A minibinder against an acyl-CoA thioesterase

The surface that this binder covers on its target, an acyl-CoA thioesterase from Acetobacteraceae, takes in a short piece of helix, an extended stretch of loop and part of a basic N-terminal tail. The binder, 87 residues long, meets it with a sheet, its first helix and its own N-terminal loop.

Target sequence: MSGTSSPTHPHRREKPTAPTGDVFLRTLCLASDLNSVGTMFGGWIMAQLDIAATLAGNARAKGRVMTAGVNDLRLVRPLLPGHEIQIYCHPVHVGRTSMQFQTELWARQPGDEALEYCAHAVFVMVAIDHDGKPRAVPAG

Starting binder: MLDVDDLSPEEVKEIQERLKKEAREKLGLDDDTELNAALINNDDGIMAEVFSPDGRTVRFDINAYFDDDDELQYEAVLFSVDDDDDD

This is the structural model for those sequences.
């Protein structure tokens, strides 16, 4: 089949050139977290994004939150052991009890100054009370 | 060569939901088991990982392209099933 030298597609995501939002998690990628092909497990990456989204949700909801869903999870660049990762979050929707956060994982190798965009997802977080029941998100 | 950012959110959702269904079948899980999936850029294209709450991961190679009508065509080929072994 010739030439799926694709034209510019109208639905292509623009890659970010700089992080958006505040940083909610900084950590290292460790060798114990590698998948069978020698890169970080996607499950591990999703777990780190979840921690960051939880912290962002805690701040926005002024209290406890729970993760209700994860959408649009994409790993754009591989992560390797020794990478410093930074996860940025910003709200893209705030409803009555729920919030949606764009989460972005940026990484760099030791000694590098520049961060590279590596992953993103949209996390759906629900504000909850002490009993674990949904509660209203405070007005921003 | 396609990368994961060439796909719309709707295309990603469609692929992920299909792969979750295939992963439930492979792992012997109930149809209502909550799974999460990631699409991942690889050197030669796109890979997918589907994560089970019991720690197992199903991996697929995704052979994808846009056809002459600019519609996504893809084939998902099972690559591996790994257990998140604590040993």
């Amino acid at each position: 089949m010739s030439g799926t030298s694709s034209p510019t597609h109208p639905h292509r995501r623009e890659k970010p050139t700089a992080p958006t939002g505040d940083v909610f998690l900084r950590t290292l990628c460790l060798a114990s977290d590698l998948n069978s092909v020698g890169t970080m497990f996607g499950g591990w990456i999703m777990a780190q994004l979840d921690i960051a989204a939880t912290l962002a949700g805690n701040a926005r909801a002024k209290g406890r939150v729970m993760t209700a869903g994860v959408n649009d999870l994409r790993l754009v660049r591989p992560l390797l052991p020794g990478h410093e990762i930074q996860i940025y979050c910003h709200p893209v929707h705030v409803g009555r009890t729920s919030m949606q956060f764009q989460t972005e994982l940026w990484a760099r190798q030791p000694g590098d100054e520049a961060l590279e965009y590596c992953a993103h997802a949209v996390f759906v977080m629900v504000a909850i009370d002490h009993d674990g029941k949904p509660r209203a998100v405070p007005a921003g | 060569m396609l990368d994961v950012d060439d796909l719309s959110p709707e295309e990603v959702k469609e692929i992920q939901e299909r792969l979750k269904k295939e992963a439930r079948e492979k792992l012997g899980l109930d149809d209502d088991t909550e799974l999460n999936a990631a699409l991942i850029n690889n050197d030669d294209g796109i890979m997918a990982e589907v994560f089970s709450p019991d720690g197992r991961t199903v991996r697929f190679d995704i052979n994808a392209y846009f056809d002459d009508d600019d519609e996504l065509q893809y084939e998902a080929v099972l690559f591996s099933v790994d257990d998140d072994d604590d040993d």

Every structure and outcome here comes from a structure prediction model, and no binding has been measured. Each round makes one or more changes to the binder and compares the result with the reference, the best design up to that point.

1. D5E, in the binder's N-terminal loop, comes out ahead in the prediction. The aspartate lies against target R13 and K15, with a backbone hydrogen bond and a salt bridge to R13. The glutamate instead touches target V76 and hydrogen-bonds to H120, while binder D3 loses its salt bridge to K15. The charge is unchanged, so the extra reach probably matters. E5 enters the reference.

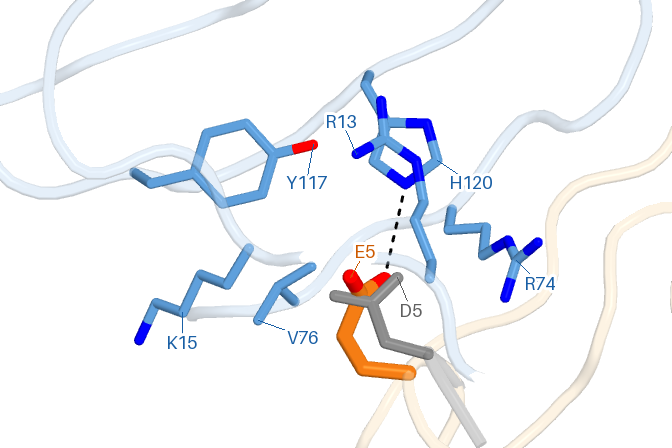
D5E near target R13, K15, V76 and H120, with the old side chain gray, the new one orange and target residues blue. Dashes in these pictures mark polar contacts in a single prediction; the text goes by what most predictions agree on, which may be fewer bonds.

2. With F51V, on the second strand, the binder is predicted to bind far more weakly. The phenylalanine covers G42, G43 and M46 of the target helix, whereas valine touches only target F41, and binder N36 also loses contact with target V70. Glycines leave a helix's backbone exposed, offering a flat surface that suits a ring and that valine seems too short to cover.

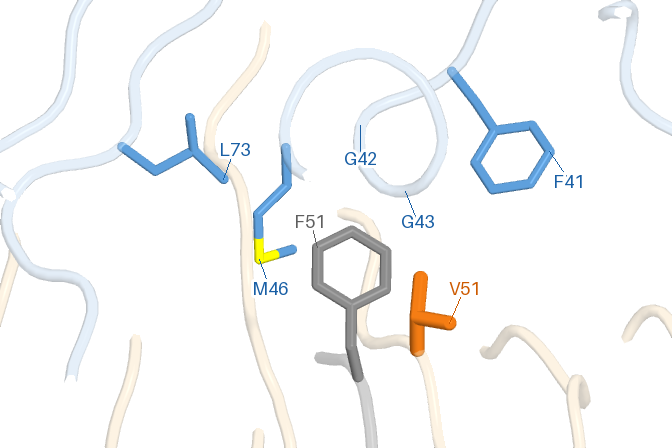
F51V beside target F41, G42, G43 and M46.

3. I40T, on the first strand, makes the design much less likely to bind, by the model. Isoleucine rests against target L75, but with threonine the binder cannot be placed reliably. Both side chains are β-branched, which suggests that the cost lies in putting a smaller, polar group against a leucine.

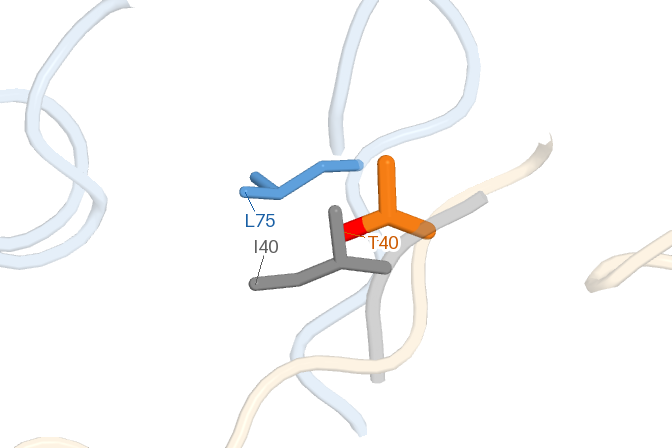
I40T next to target L75.

4. E5D+N41H falls far behind in the prediction. In the reference, binder E5 reaches target V76 and H120, while binder N41 pairs with the backbone of target L75, hydrogen-bonds to the backbone of V76 and lies against that residue. The variant has no dependable pose. Since the starting design docks with D5, suspicion falls on the bulkier histidine, though it is not tested alone.

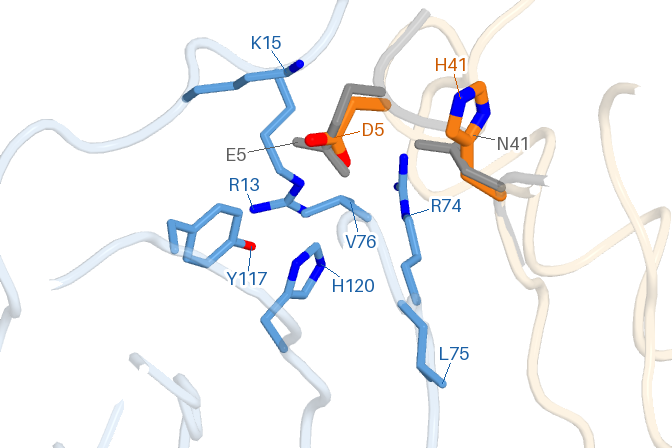
E5D+N41H with target R13, L75, V76 and H120.

5. A38M, on the first strand, is predicted to bind more tightly. Alanine touches only target L73. Methionine keeps that contact and extends to G42, I45, R74 and L75, apparently filling a largely nonpolar space between the target's helix and loop. M38 is carried forward.

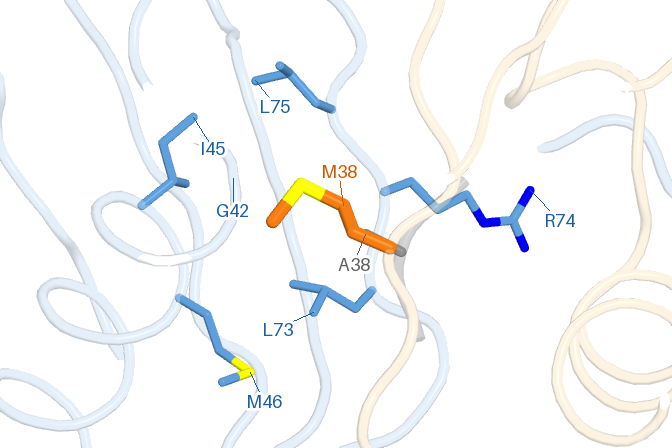
A38M among target G42, I45, L73, R74 and L75.

6. The model finds D6E+E11T+N41H much less likely to bind. Before the changes, binder D6 forms a salt bridge with target R12, binder E11 has no lasting contact, and N41 holds the backbone of target L75 and V76. Afterward the binder's position is uncertain. N41H is the change shared with round 4, which strengthens the suspicion without proving it.

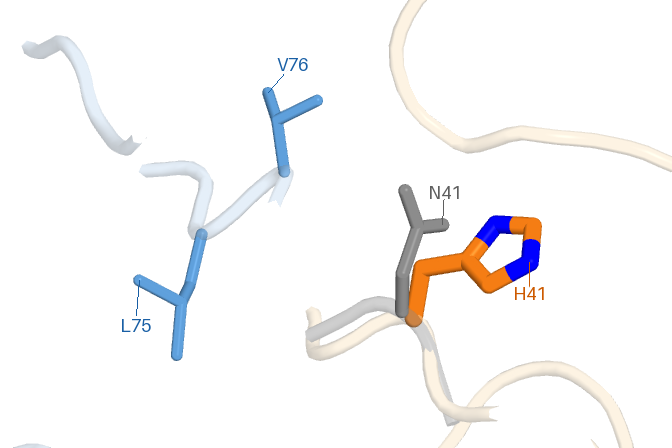
N41H near target L75 and V76, with the variant laid onto the earlier design's pose.

7. F51W leaves the prediction about level. Tryptophan covers target G42, G43 and M46 just as phenylalanine does. Set beside the valine result, this suggests that the patch needs a broad side chain and that one ring is enough. The reference keeps F51.

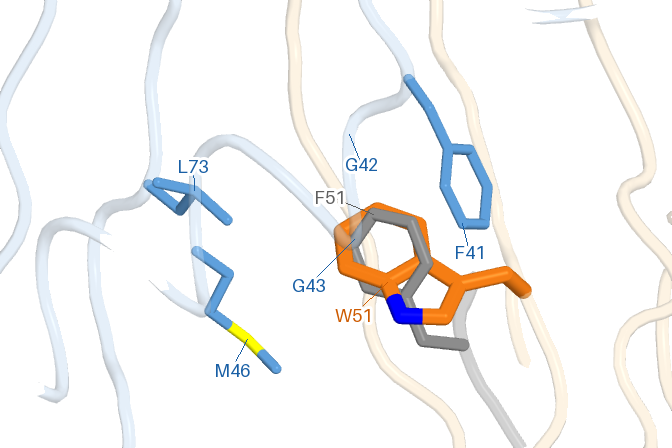
F51W over target G42, G43 and M46.

8. E5D+N36R is predicted to bind more weakly. In this reference, binder E5 engages target R13 as well as V76 and H120; aspartate touches only K15 and V76. On the first strand, R36 keeps the asparagine's contacts with target M46 and V70 and adds a salt bridge to target D50. Elsewhere, binder D6 parts from target R12, M38 from R74, and E49 from G42. The new salt bridge does not appear to repay these losses, although the two changes cannot be separated.

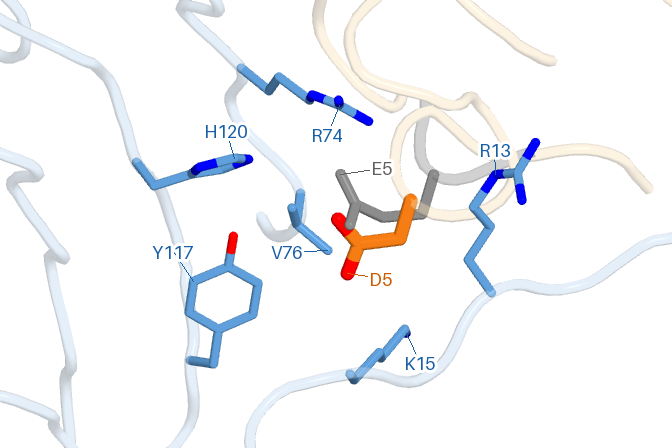
E5D near target R13, K15, V76 and H120.

9. M38F+R59W comes out far behind in the prediction. F38 touches the same target residues as methionine. On the third strand, R59 only grazes target F41, and tryptophan finds no stable partner. Binder E5 also loses its hydrogen bond to target H120. These small differences hardly explain so large a drop, and either bulky ring could be responsible.

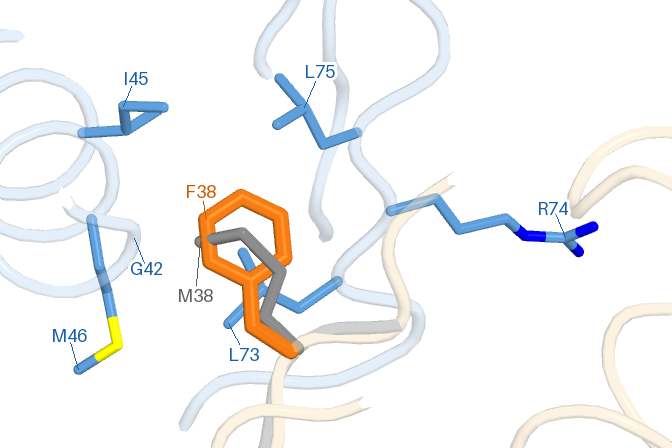
M38F among target G42, I45, L73, R74 and L75.

10. Predicted binding is essentially unchanged by L7I, in the N-terminal loop. Both residues make a backbone hydrogen bond to target R74, a contact that need not depend on where the side chain branches. L7 stays in the reference.

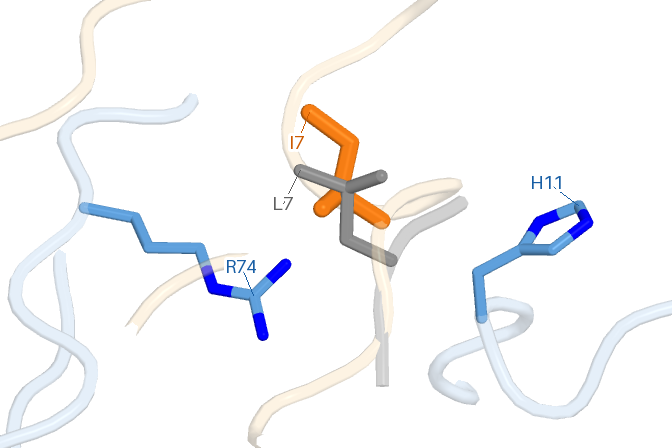
L7I near target H11 and R74.

11. For L7I+F51A+R59M, the prediction is much weaker binding. I7 keeps the bond to target R74, and M59 gives up only a faint contact with target F41. A51, however, loses the ring's whole hold on target G42, G43 and M46. With L7I neutral alone and F51V already costly, F51A is the likeliest cause, though R59M may contribute.

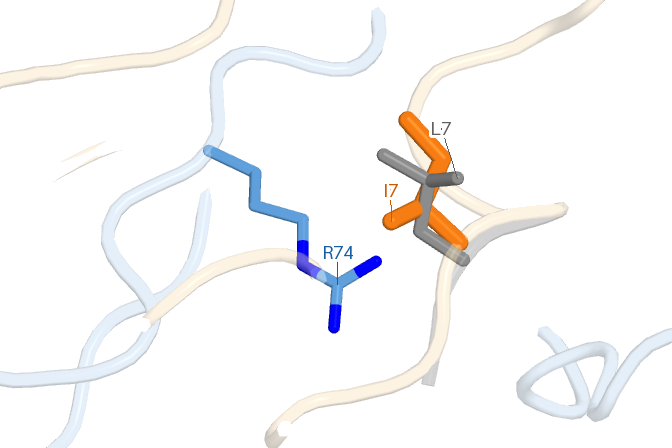
L7I beside target R74.

12. M38L lowers the likelihood of binding, by the model. Leucine still touches target G42, L73, R74 and L75 but no longer reaches I45. As both side chains are nonpolar and similar in volume, methionine's advantage probably lies in its longer, more flexible shape.

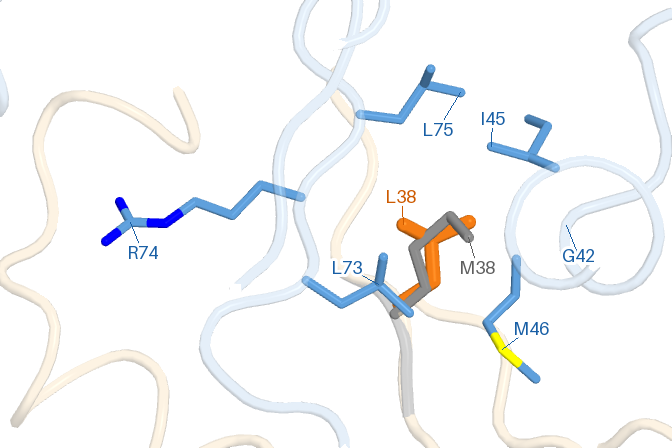
M38L with target G42, I45, L73 and L75.

13. L7I+N36F moves ahead of the reference in the prediction. I7 again preserves the bond to target R74. F36 lies on target M46 and V70, as the asparagine does, and binder F51 gains a contact with target L73. Because L7I alone makes no difference on the same reference, the gain most likely comes from N36F, whose ring suits these nonpolar neighbors better than an amide. Both changes are kept.

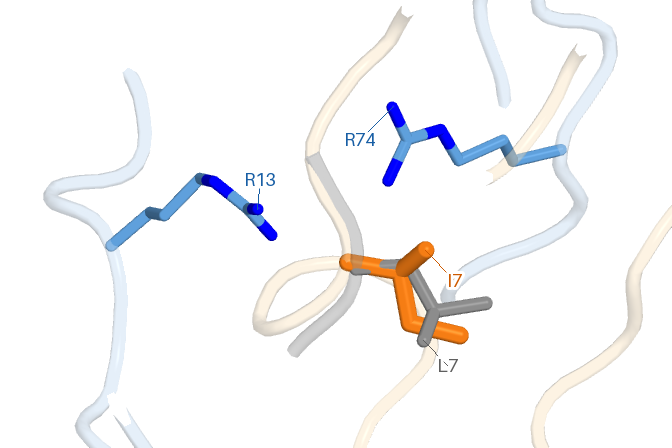
L7I near target R13 and R74.

14. F51W+R59I is about as likely to bind as the reference, by the model. W51 adds target F41 to the phenylalanine's contacts, and I59 settles against target V37, which the arginine only brushes. Binder E49 also meets target F41, and binder F79 meets V37. These added contacts at the rim bring no clear benefit, and neither change is adopted.

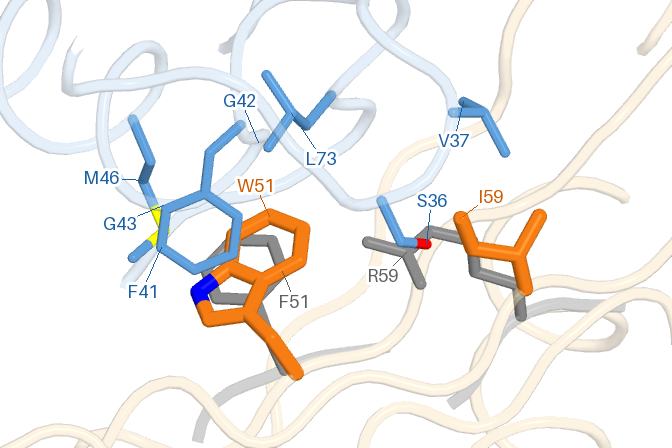
F51W+R59I with target V37, F41, G42, G43, M46 and L73.

15. E5D+L39R is predicted to bind far more weakly. Binder E5 here contacts target K15, V76 and H120 and forms a salt bridge with R74, while L39, on the first strand, pairs its backbone with target L73 and L75. The model gives the variant no trustworthy placement. Arginine could in principle make the same backbone bonds, so its charge near target R74 may be at fault, but E5D may share the blame.

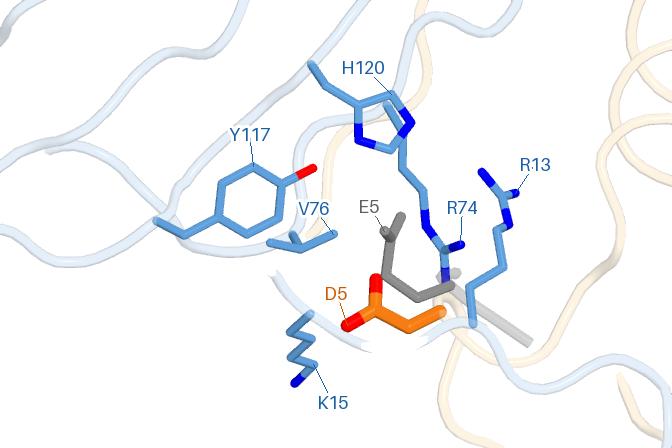
E5D with target K15, R74, V76 and H120.

16. E49D, on the second strand, puts the design far behind in the prediction. Glutamate hydrogen-bonds to the backbone of target G42, whereas aspartate scarcely reaches that residue, and binder F51 loses target L73. Backbone amides at the start of a helix are good partners for a carboxylate, and the shorter side chain seems unable to deliver it there.

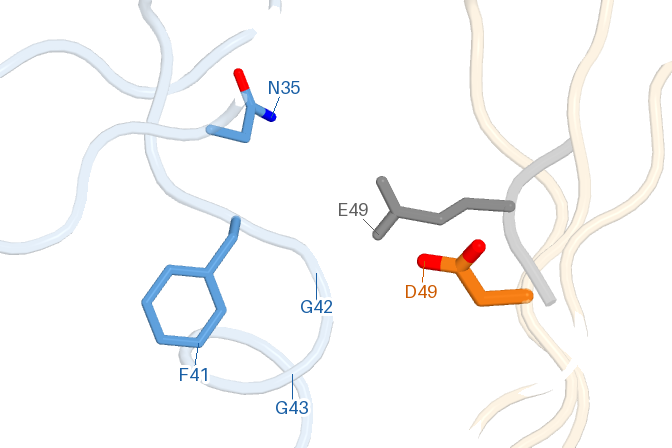
E49D near target F41, G42 and G43.

17. With P9E+V12F+D86S, the design is more likely to bind, by the model. In the first helix, F12 keeps valine's contact with target R74 and extends to D72. E9 touches target D72 as proline does, though it brings like charges together. Position 86, in the C-terminal loop, has no lasting contact before or after, and binder E5 loses its salt bridge to target R74. A ring lying against arginine is a plausible source of the gain, but no change is isolated. All three join the reference.

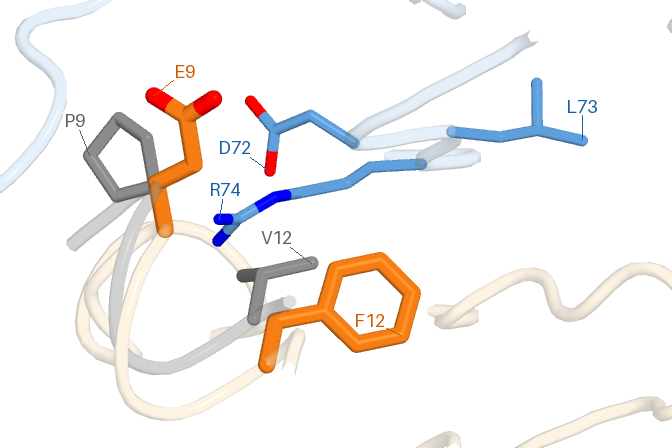
P9E+V12F beside target D72, L73 and R74.

18. Much weaker binding is predicted for F12K. The phenylalanine spans target D72 and R74; with lysine, no reliable complex emerges. Although lysine might pair with D72, it removes a nonpolar surface and puts positive charge near R74. Valine and phenylalanine both allow docking, so this position appears to favor a nonpolar residue.

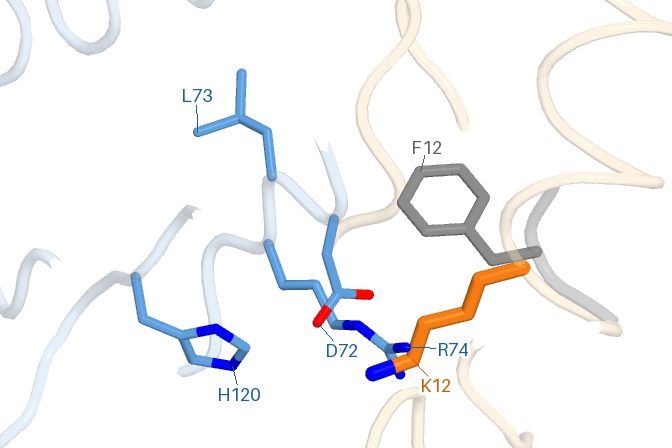
F12K near target D72 and R74, with the variant laid onto the earlier design's pose.

19. F51W+T57S comes out neither ahead nor behind in the prediction. W51 matches phenylalanine's contacts with target G42, G43, M46 and L73, and position 57, on the third strand, makes no steady contact as either threonine or serine. The reference stands.

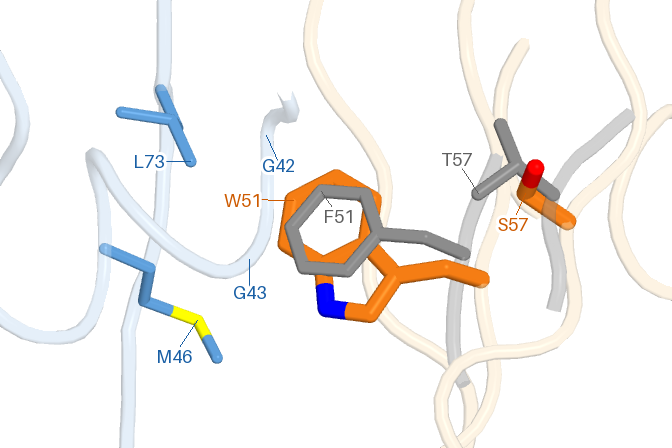
F51W+T57S with target G42, G43, M46 and L73.

The best design overall is that of round 17, which differs from the start by D5E+L7I+P9E+V12F+N36F+A38M+D86S. It comes out far ahead of the starting binder in the prediction, and its interface is modelled with confidence.

Final binder: MLDVEDISEEEFKEIQERLKKEAREKLGLDDDTELFAMLINNDDGIMAEVFSPDGRTVRFDINAYFDDDDELQYEAVLFSVDDDDSD

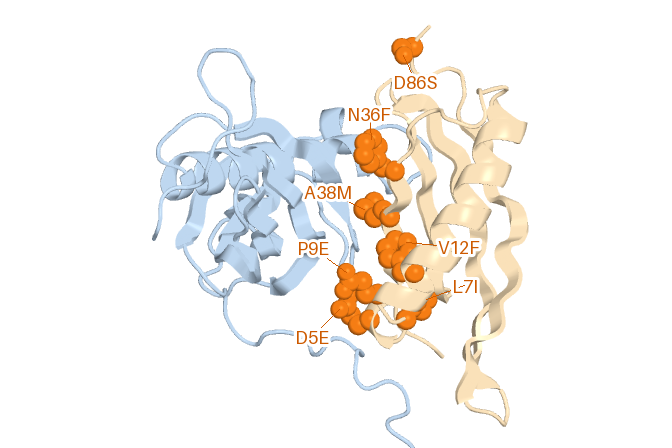
The final complex, with the target pale blue, the binder pale orange and the side chains that differ from the start as orange spheres.

Against this target, the predictions favor a binder strand that pairs with the backbone of L73 and L75 through binder L39 and N41, with nonpolar side chains packed around it. Binder position 38 does best with a methionine that reaches target I45, position 40 with isoleucine against L75, and position 36, most likely, with phenylalanine against M46. Position 51 needs an aromatic ring, phenylalanine or tryptophan, over target G42 and G43. Position 12 favors a nonpolar group against target R74. Among the polar contacts, glutamate is preferred to aspartate at binder positions 5 and 49, where it reaches target H120 and the backbone of G42, respectively.

The predictions argue against shortening those glutamates, or placing a small residue at binder position 51, leucine at 38, threonine at 40 or lysine at 12. Histidine at 41, arginine at 36 or 39, phenylalanine at 38 and tryptophan or methionine at 59 appear only in combinations that fall behind, so each remains a suspect. Extra contacts with target V37 and F41 bring little predicted gain; the favored designs fit closely where the target's helix meets its loop.